# Mutating a minibinder against a DUF19 domain-containing protein

The target was a DUF19 domain-containing protein from Araneoidea.

Target sequence: MSQSTPQTQLVTMTKDELIEIVNCIAQSKNQKMCDRFKACDMMMPEQVRMAQVKCEQTITPNQKGQCNENERLYPSNEVISQIFDCITGNTIKLNAEENKKMVEFETCVRSLYVGNCKLPVLAKQ

Starting minibinder: SEAEEALRRRIERFYRRLRRVARFFMDEEPSESYDDDERKLLLKAVPAFFKIVKYGPRMPPEELRRLERELEGLISRLEERMRRQ

Modelled complex:
Amino acid sequence: MSQSTPQTQLVTMTKDELIEIVNCIAQSKNQKMCDRFKACDMMMPEQVRMAQVKCEQTITPNQKGQCNENERLYPSNEVISQIFDCITGNTIKLNAEENKKMVEFETCVRSLYVGNCKLPVLAKQ
Amino acid sequence: SEAEEALRRRIERFYRRLRRVARFFMDEEPSESYDDDERKLLLKAVPAFFKIVKYGPRMPPEELRRLERELEGLISRLEERMRRQ
């Protein structure tokens, strides 16, 4: 039986925006930046963090959290998307306190993005 | 359009300034929470910046002006704190 429309855990950003941010971090070849991203993950409410651990173990069991010349934090945007959908499917509606923690997480990763990535919206095409 | 280019230039100026303060306060010893004053300012400035980037072209002009003033104030406070370090 399929679920009803799933609710996203994100509050201030879209899935596509999160994938863009995570992809920039994952391909940075900068272990310190990737470690900072994992530190941002710790800001998320326990429900979401537990879902993340489960989903990552299922979808990318062999990933070691490395960001260097030979390895990305996540191998592709497809994998990032699959993990996101898995987390969404394994979390229930967030309460007000949990939403506040998600906003802090979203600000944390956006701060990393601003400091280290190009804003594609401002790129002239 | 002329209006779109003007907004893009203002966004680019905000971006360069915000990038600098974000790197300064987040780079050395990242916190897993936003307890200190500078990170609390980032907690307000970063969402305001992204709202302007994503919605600025279609936002009512008075709302856009208010957000830009708010962002300017937050960035200026962060820049002052950076200079005092």
């Amino acid at each position: 039986m399929s679920q009803s429309t799933p609710q996203t855990q994100l509050v201030t950003m879209t899935k596509d925006e999160l994938i863009e941010i995570v992809n920039c971090i994952a391909q940075s070849k900068n272990q310190k930046m990737c470690d900072r991203f994992k530190a941002c993950d710790m800001m998320m409410p326990e429900q979401v963090r537990m879902a993340q651990v489960k989903c990552e173990q299922t979808i990318t069991p062999n990933q070691k959290g490395q960001c260097n010349e030979n390895e990305r934090l996540y191998p592709s945007n497809e994998v990032i998307s699959q993990i996101f959908d898995c987390i969404t499917g394994n979390t229930i509606k967030l309460n007000a306190e949990e939403n506040k923690k998600m906003v802090e997480f979203e600000t944390c990763v956006r701060s990393l993005y601003v400091g280290n990535c190009k804003l594609p919206v401002l790129a002239k095409q | 359009s002329e209006a779109e280019e003007a907004l893009r230039r203002r966004i680019e100026r905000f971006y360069r300034r915000l990038r600098r303060v974000a790197r300064f306060f987040m780079d050395e010893e990242p916190s897993e929470s936003y307890d200190d004053d500078e990170r609390k300012l980032l907690l307000k400035a970063v969402p305001a910046f992204f709202k302007i980037v994503k919605y600025g072209p279609r936002m009512p002009p008075e709302e856009l002006r208010r957000l830009e003033r708010e962002l300017e104030g937050l960035i200026s406070r962060l820049e002052e704190r950076m200079r005092r370090q």

All structures here were computed models of target and binder together, so every binding outcome is a prediction rather than a measurement.

## 1. Positions 8, 19 and 50

Asparagine in place of the binder's Arg8, tyrosine in place of Arg19 and alanine in place of Phe50 gave a large predicted loss. No reliable complex emerged. Arg8 had been peripheral, but Arg19, on the binder's first helix, had hydrogen-bonded to the backbone of the target's Val114, Gly115 and Cys117. Phe50, on the second helix, had covered the target's Arg110, Val114 and Leu119. Losing either anchor could explain the result.

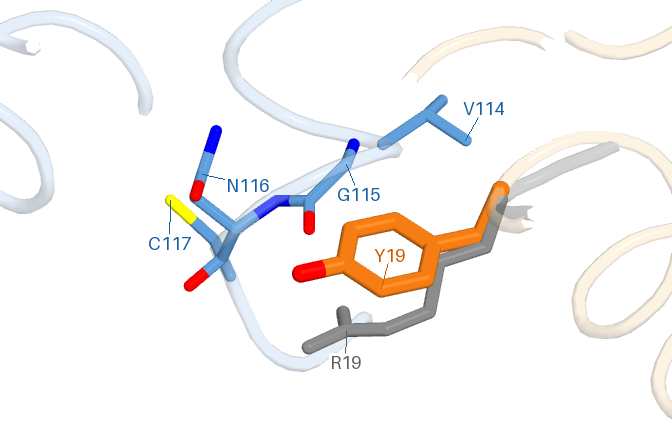
Tyrosine (orange) in place of Arg19 (gray), overlaid on the earlier pose beside target residues Val114 to Cys117 (blue). Dashes in these pictures mark polar contacts in a single prediction; the text goes by what most predictions agree on, which may be fewer bonds.

## 2. Positions 18, 19 and 46

Tryptophan in place of Leu18, histidine in place of Arg19 and threonine in place of Val46 were together predicted to be strongly deleterious. The binder found no convincing placement. Leu18 had rested against the target's Val114, and Val46 against its Thr107 and Arg110. Added bulk, added polarity or histidine's shorter reach might each have disturbed the fit.

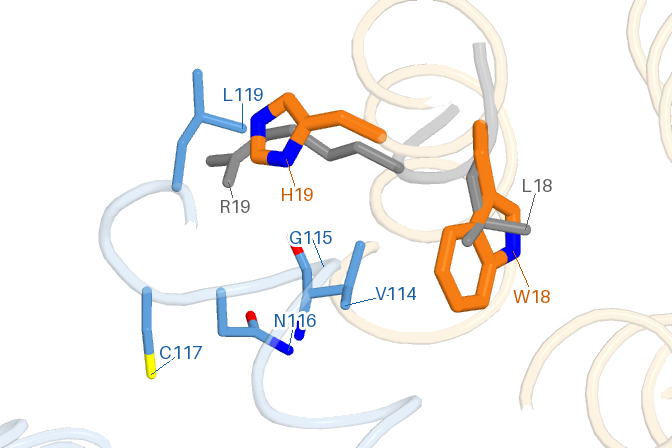
Histidine in place of Arg19 and tryptophan in place of Leu18, near the target's Val114 to Cys117 and Leu119.

## 3. Positions 19, 28 and 43

A large predicted loss followed from isoleucine in place of Arg19, glycine in place of Glu28 and methionine in place of Leu43. The model could not settle on a complex. Isoleucine's side chain cannot donate arginine's hydrogen bonds, though glycine may also have loosened the first helix, and methionine replaced a contact with the target's Glu104 and Thr107.

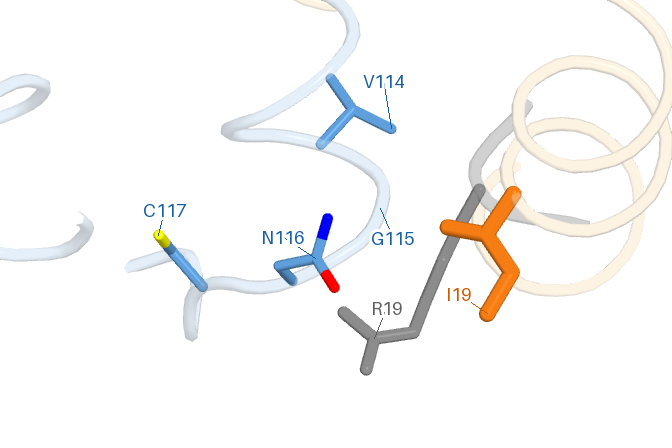
Isoleucine in place of Arg19, beside the target's Val114 to Cys117.

## 4. Positions 15, 34 and 50

Valine in place of Tyr15, threonine in place of Tyr34 and glutamate in place of Phe50 also brought a large predicted loss. No dependable pose remained. Tyr15 had lain against the target's Val114 and Leu119, and Tyr34, in a binder loop, against its Met43, Thr107 and Cys108. Removing three rings while putting a charge beside a hydrophobic patch probably cost too much.

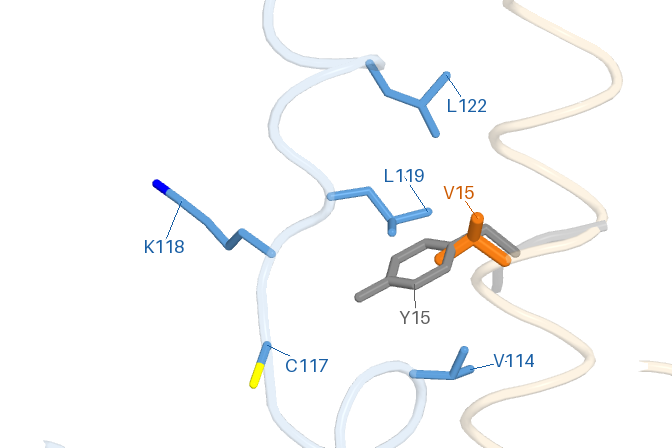
Valine in place of Tyr15, overlaid on the earlier pose near the target's Val114, Cys117, Leu119 and Leu122.

## 5. Positions 15, 26 and 50

Phenylalanine in place of Tyr15, leucine in place of Met26 and tyrosine in place of Phe50 produced a large predicted gain. This became the best design so far.

Phe15 gave up tyrosine's hydrogen bond to the backbone of the target's Cys117, but added its Lys118 and Pro120 to the contacts with Val114 and Leu119. Tyr50 traded the target's Leu119 for Pro120, which the binder's Phe49 now reached too. Leu26 stayed against the target's Ser111 and gained a backbone hydrogen bond to its Arg36. Aromatic rings stack well against proline, so the cluster around Pro120 was a plausible cause, although no mutation was tested alone.

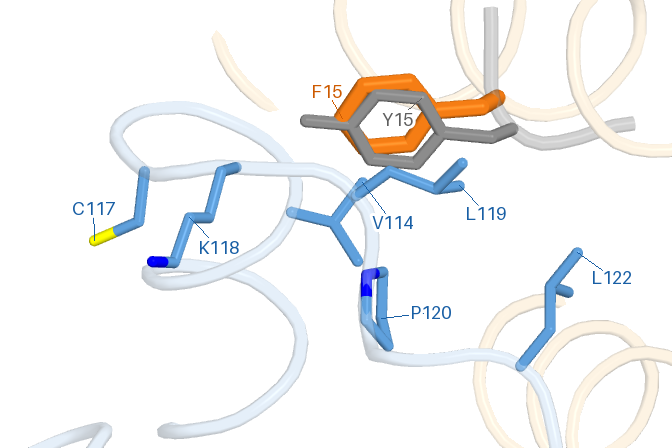
Phenylalanine in place of Tyr15, with the target's Val114, Cys117 to Pro120 and Leu122.

## 6. Position 29

On this new background, lysine in place of Glu29 was predicted to be strongly deleterious. The glutamate, in a binder loop, had only brushed the target's Arg36, and lysine held no lasting contact. The binder shifted, and its Leu18 and Arg19 lost, respectively, a hydrophobic contact and a hydrogen bond with the target's Val114. Reversing the charge near Arg36 may have turned attraction into repulsion, but so light a contact hardly explained the size of the loss.

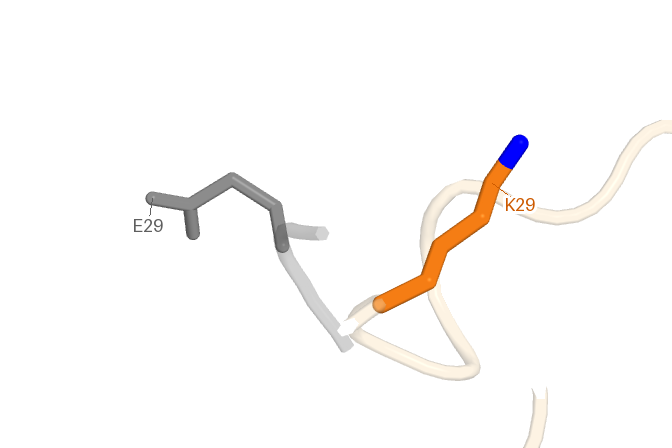
Lysine in place of Glu29, with the old binder overlaid on the new pose and no target residue close enough to draw.

## 7. Positions 22, 23 and 49

Glycine in place of both Ala22 and Arg23, with alanine in place of Phe49, caused a large predicted loss. Arg23's hydrogen bond to the backbone of the target's Gly115 disappeared. Where Phe49 had covered the target's Val114, Leu119 and Pro120, alanine only grazed Val114, and the binder moved. Adjacent glycines probably weakened the first helix as well.

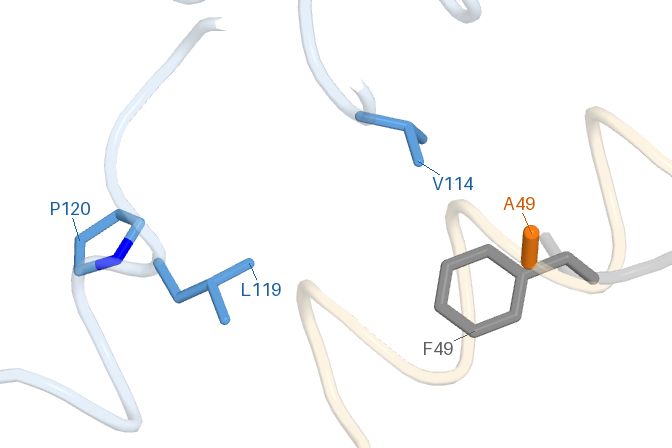
Alanine in place of Phe49, facing the target's Val114, Leu119 and Pro120.

## 8. Positions 15, 33 and 49

Methionine in place of both Phe15 and Phe49, with lysine in place of Ser33, was predicted to be highly deleterious. No credible complex formed. Ser33 had made no stable contact, whereas both rings had met the target's Val114, Leu119 and Pro120. Methionine is hydrophobic too, so the patch may need a flat, rigid partner.

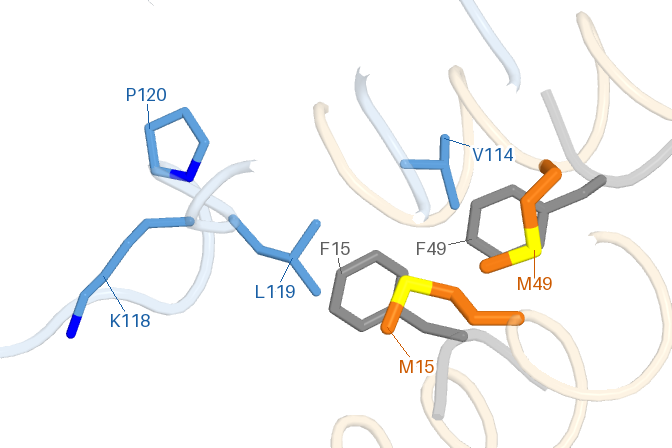
Methionine in place of Phe15 and Phe49, around the target's Val114 and Lys118 to Pro120.

## 9. Positions 19, 34 and 47

Tyrosine in place of Arg19, glutamate in place of Tyr34 and serine in place of Pro47 led to a large predicted loss. The binder's placement was again uncertain. Tyr34 had already left the interface, making the likelier causes the loss of Arg19's hydrogen bonds or of Pro47's contact with the target's Thr107.

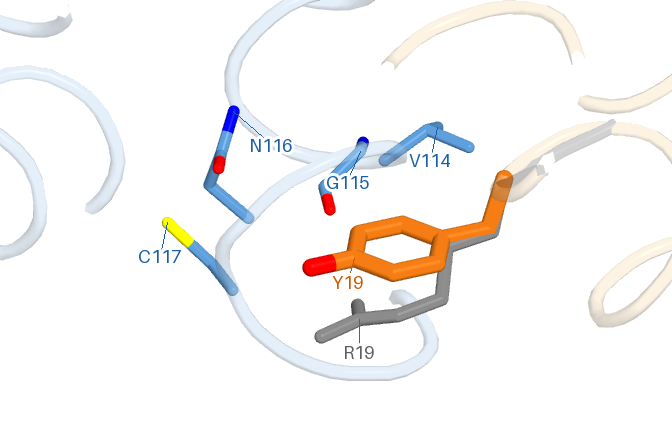
Tyrosine in place of Arg19, overlaid on the earlier pose beside the target's Val114 to Cys117.

## 10. Positions 22, 34 and 57

The combination of glutamate in place of Ala22, phenylalanine in place of Tyr34 and alanine in place of Pro57 was predicted to be deleterious. Glu22 hydrogen-bonded to the target's Ser111 and Phe34 reached its Met43 and Glu104, while position 57 stayed clear. However, the binder shifted, pulling Phe15 off the target's Lys118 and Pro120, and Leu18 off its Val114. The new contacts apparently did not repay that cost.

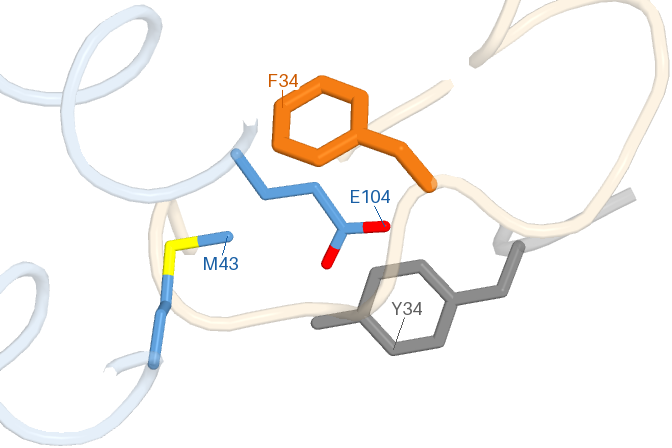
Phenylalanine in place of Tyr34 near the target's Met43 and Glu104, with the old binder overlaid on the new pose.

## 11. Position 49

Tyrosine in place of Phe49, on its own, gave a predicted loss. The ring kept the target's Pro120 but lost its Val114 and Leu119. The added hydroxyl probably suited this nonpolar patch poorly, and new hydrogen bonds from the binder's Lys54 and Arg58 did not compensate.

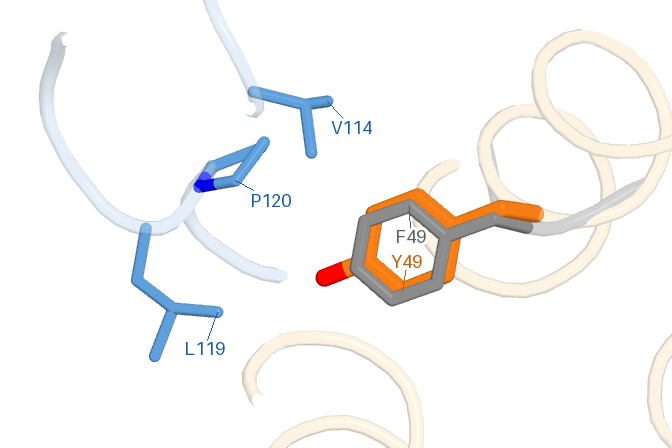
Tyrosine in place of Phe49, with the target's Val114, Leu119 and Pro120.

## 12. Positions 19, 29 and 49

With phenylalanine in place of Arg19, glutamine in place of Glu29 and tyrosine in place of Phe49, the predicted loss was large. No trustworthy pose was found. Tyr49 alone had done less harm, implicating the other mutations: one removed the hydrogen-bond donors at 19, the other the negative charge near the target's Arg36.

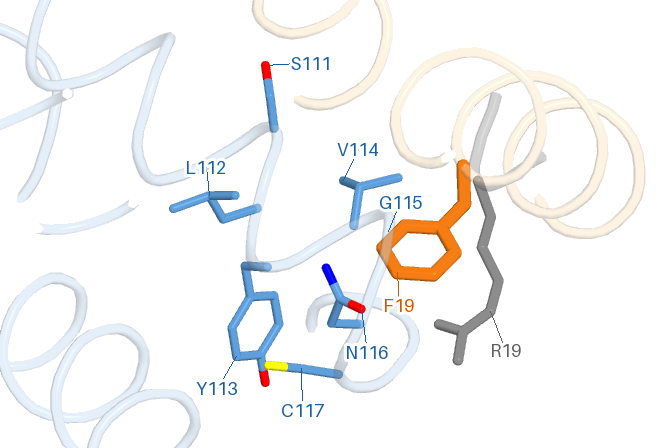
Phenylalanine in place of Arg19, overlaid on the earlier pose along the target's Ser111 to Cys117.

## 13. Position 19

Glutamine in place of Arg19 was predicted to be beneficial, and the design became the best so far. Glutamine kept the hydrogen bonds to the backbone of the target's Val114 and Cys117, and still lay against its Val114 and Gly115. A target helix ends here, where exposed carbonyls can accept bonds from a flexible donor without needing a charge. The rings and isoleucine tried earlier presumably could not serve this way. The nearly unchanged contacts did not explain the gain, though shedding a positive charge near the target's Lys118 may have helped.

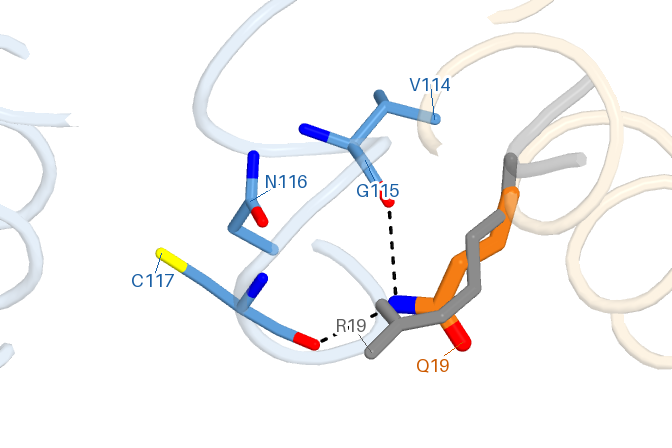
Glutamine in place of Arg19, beside the target's Val114 to Cys117.

## 14. Positions 39, 43 and 53

Added to the Gln19 design, serine in place of Arg39, tryptophan in place of Leu43 and arginine in place of Val53 brought a predicted loss. Ser39 gave up a marginal contact with the target's Met43. Trp43 extended from the target's Thr107 to Cys108, while Arg53 kept its Leu122, reached Leu119 and hydrogen-bonded to the backbone of Pro120. These richer contacts left the loss unexplained.

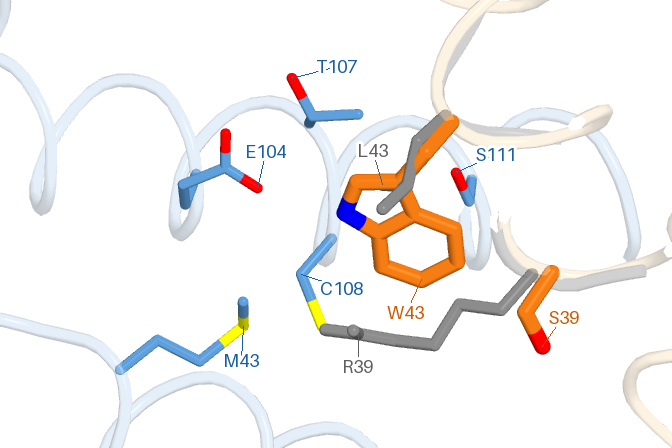
Tryptophan in place of Leu43 and serine in place of Arg39, near the target's Met43, Glu104, Thr107, Cys108 and Ser111.

## 15. Positions 22, 28 and 30

Valine in place of Ala22, glutamine in place of Glu28 and phenylalanine in place of Pro30 yielded a predicted gain, and all three were carried forward. Alanine had scarcely reached the target's Ser111 and Gly115, whereas valine sat against Gly115. Gln28 lost a backbone hydrogen bond to the target's Arg36, and Phe30 made no steady contact. Valine may have filled the space beside the glycine, but its contribution was not isolated.

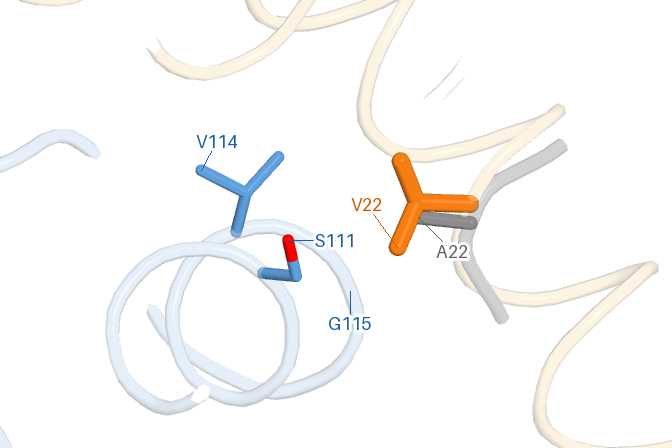
Valine in place of Ala22, facing the target's Ser111, Val114 and Gly115.

## 16. Position 12

Arginine in place of Glu12 resulted in a large predicted loss. Glutamate had only skimmed the target's Leu119, while arginine lay against its Leu122 in a shifted pose. The binder's Phe15 left the target's Val114, Lys118 and Leu119 for Val121. A positive charge near the target's Lys118 and Lys124 may have favored this displacement.

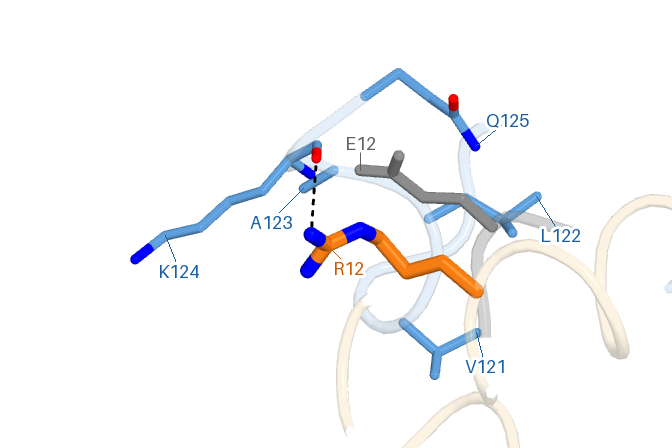
Arginine in place of Glu12 near the target's Val121 to Gln125, with the old binder overlaid on the new pose.

## What the target asks of a binder

Design 15 was the best overall, with a confidently modeled interface and a large predicted gain over the start. It carried Phe15, Gln19, Val22, Leu26, Gln28, Phe30 and Tyr50.

Final sequence: SEAEEALRRRIERFFRRLQRVVRFFLDQEFSESYDDDERKLLLKAVPAFYKIVKYGPRMPPEELRRLERELEGLISRLEERMRRQ

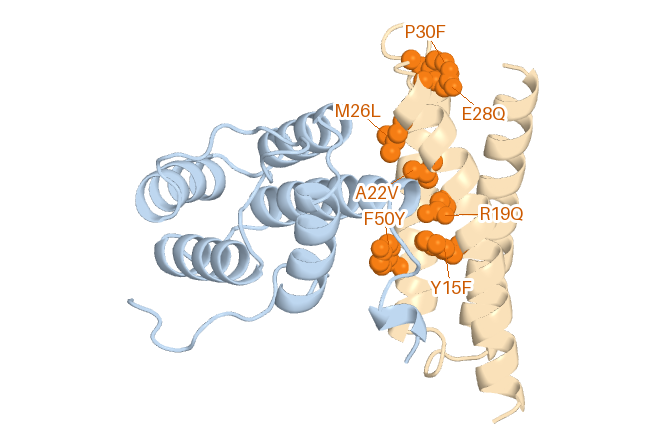
The final complex, with the target pale blue, the binder pale orange and the side chains that differ from the start as orange spheres.

The predictions favored aromatic rings at binder positions 15, 49 and 50, gathered around the target's Val114 and Pro120, with phenylalanine preferred to tyrosine at 49. Position 19 did best with glutamine, a neutral donor to the backbone of the target's Val114 and Cys117, while Arg23 bonded to that of its Gly115. Aliphatic side chains at binder positions 18, 22, 26, 46, 47 and 53 completed the interface, from the target's Thr107 to Ala123.

The predictions disfavored replacing Glu12 or Glu29 with positive residues, even though both sat at the edge. Designs that removed the key rings, put a ring or isoleucine at 19, or introduced glycine into the first helix also fared badly, although those mutations always came with others. Extra contacts alone were a poor guide, particularly when the binder shifted and Phe15 lost part of its seat on the target.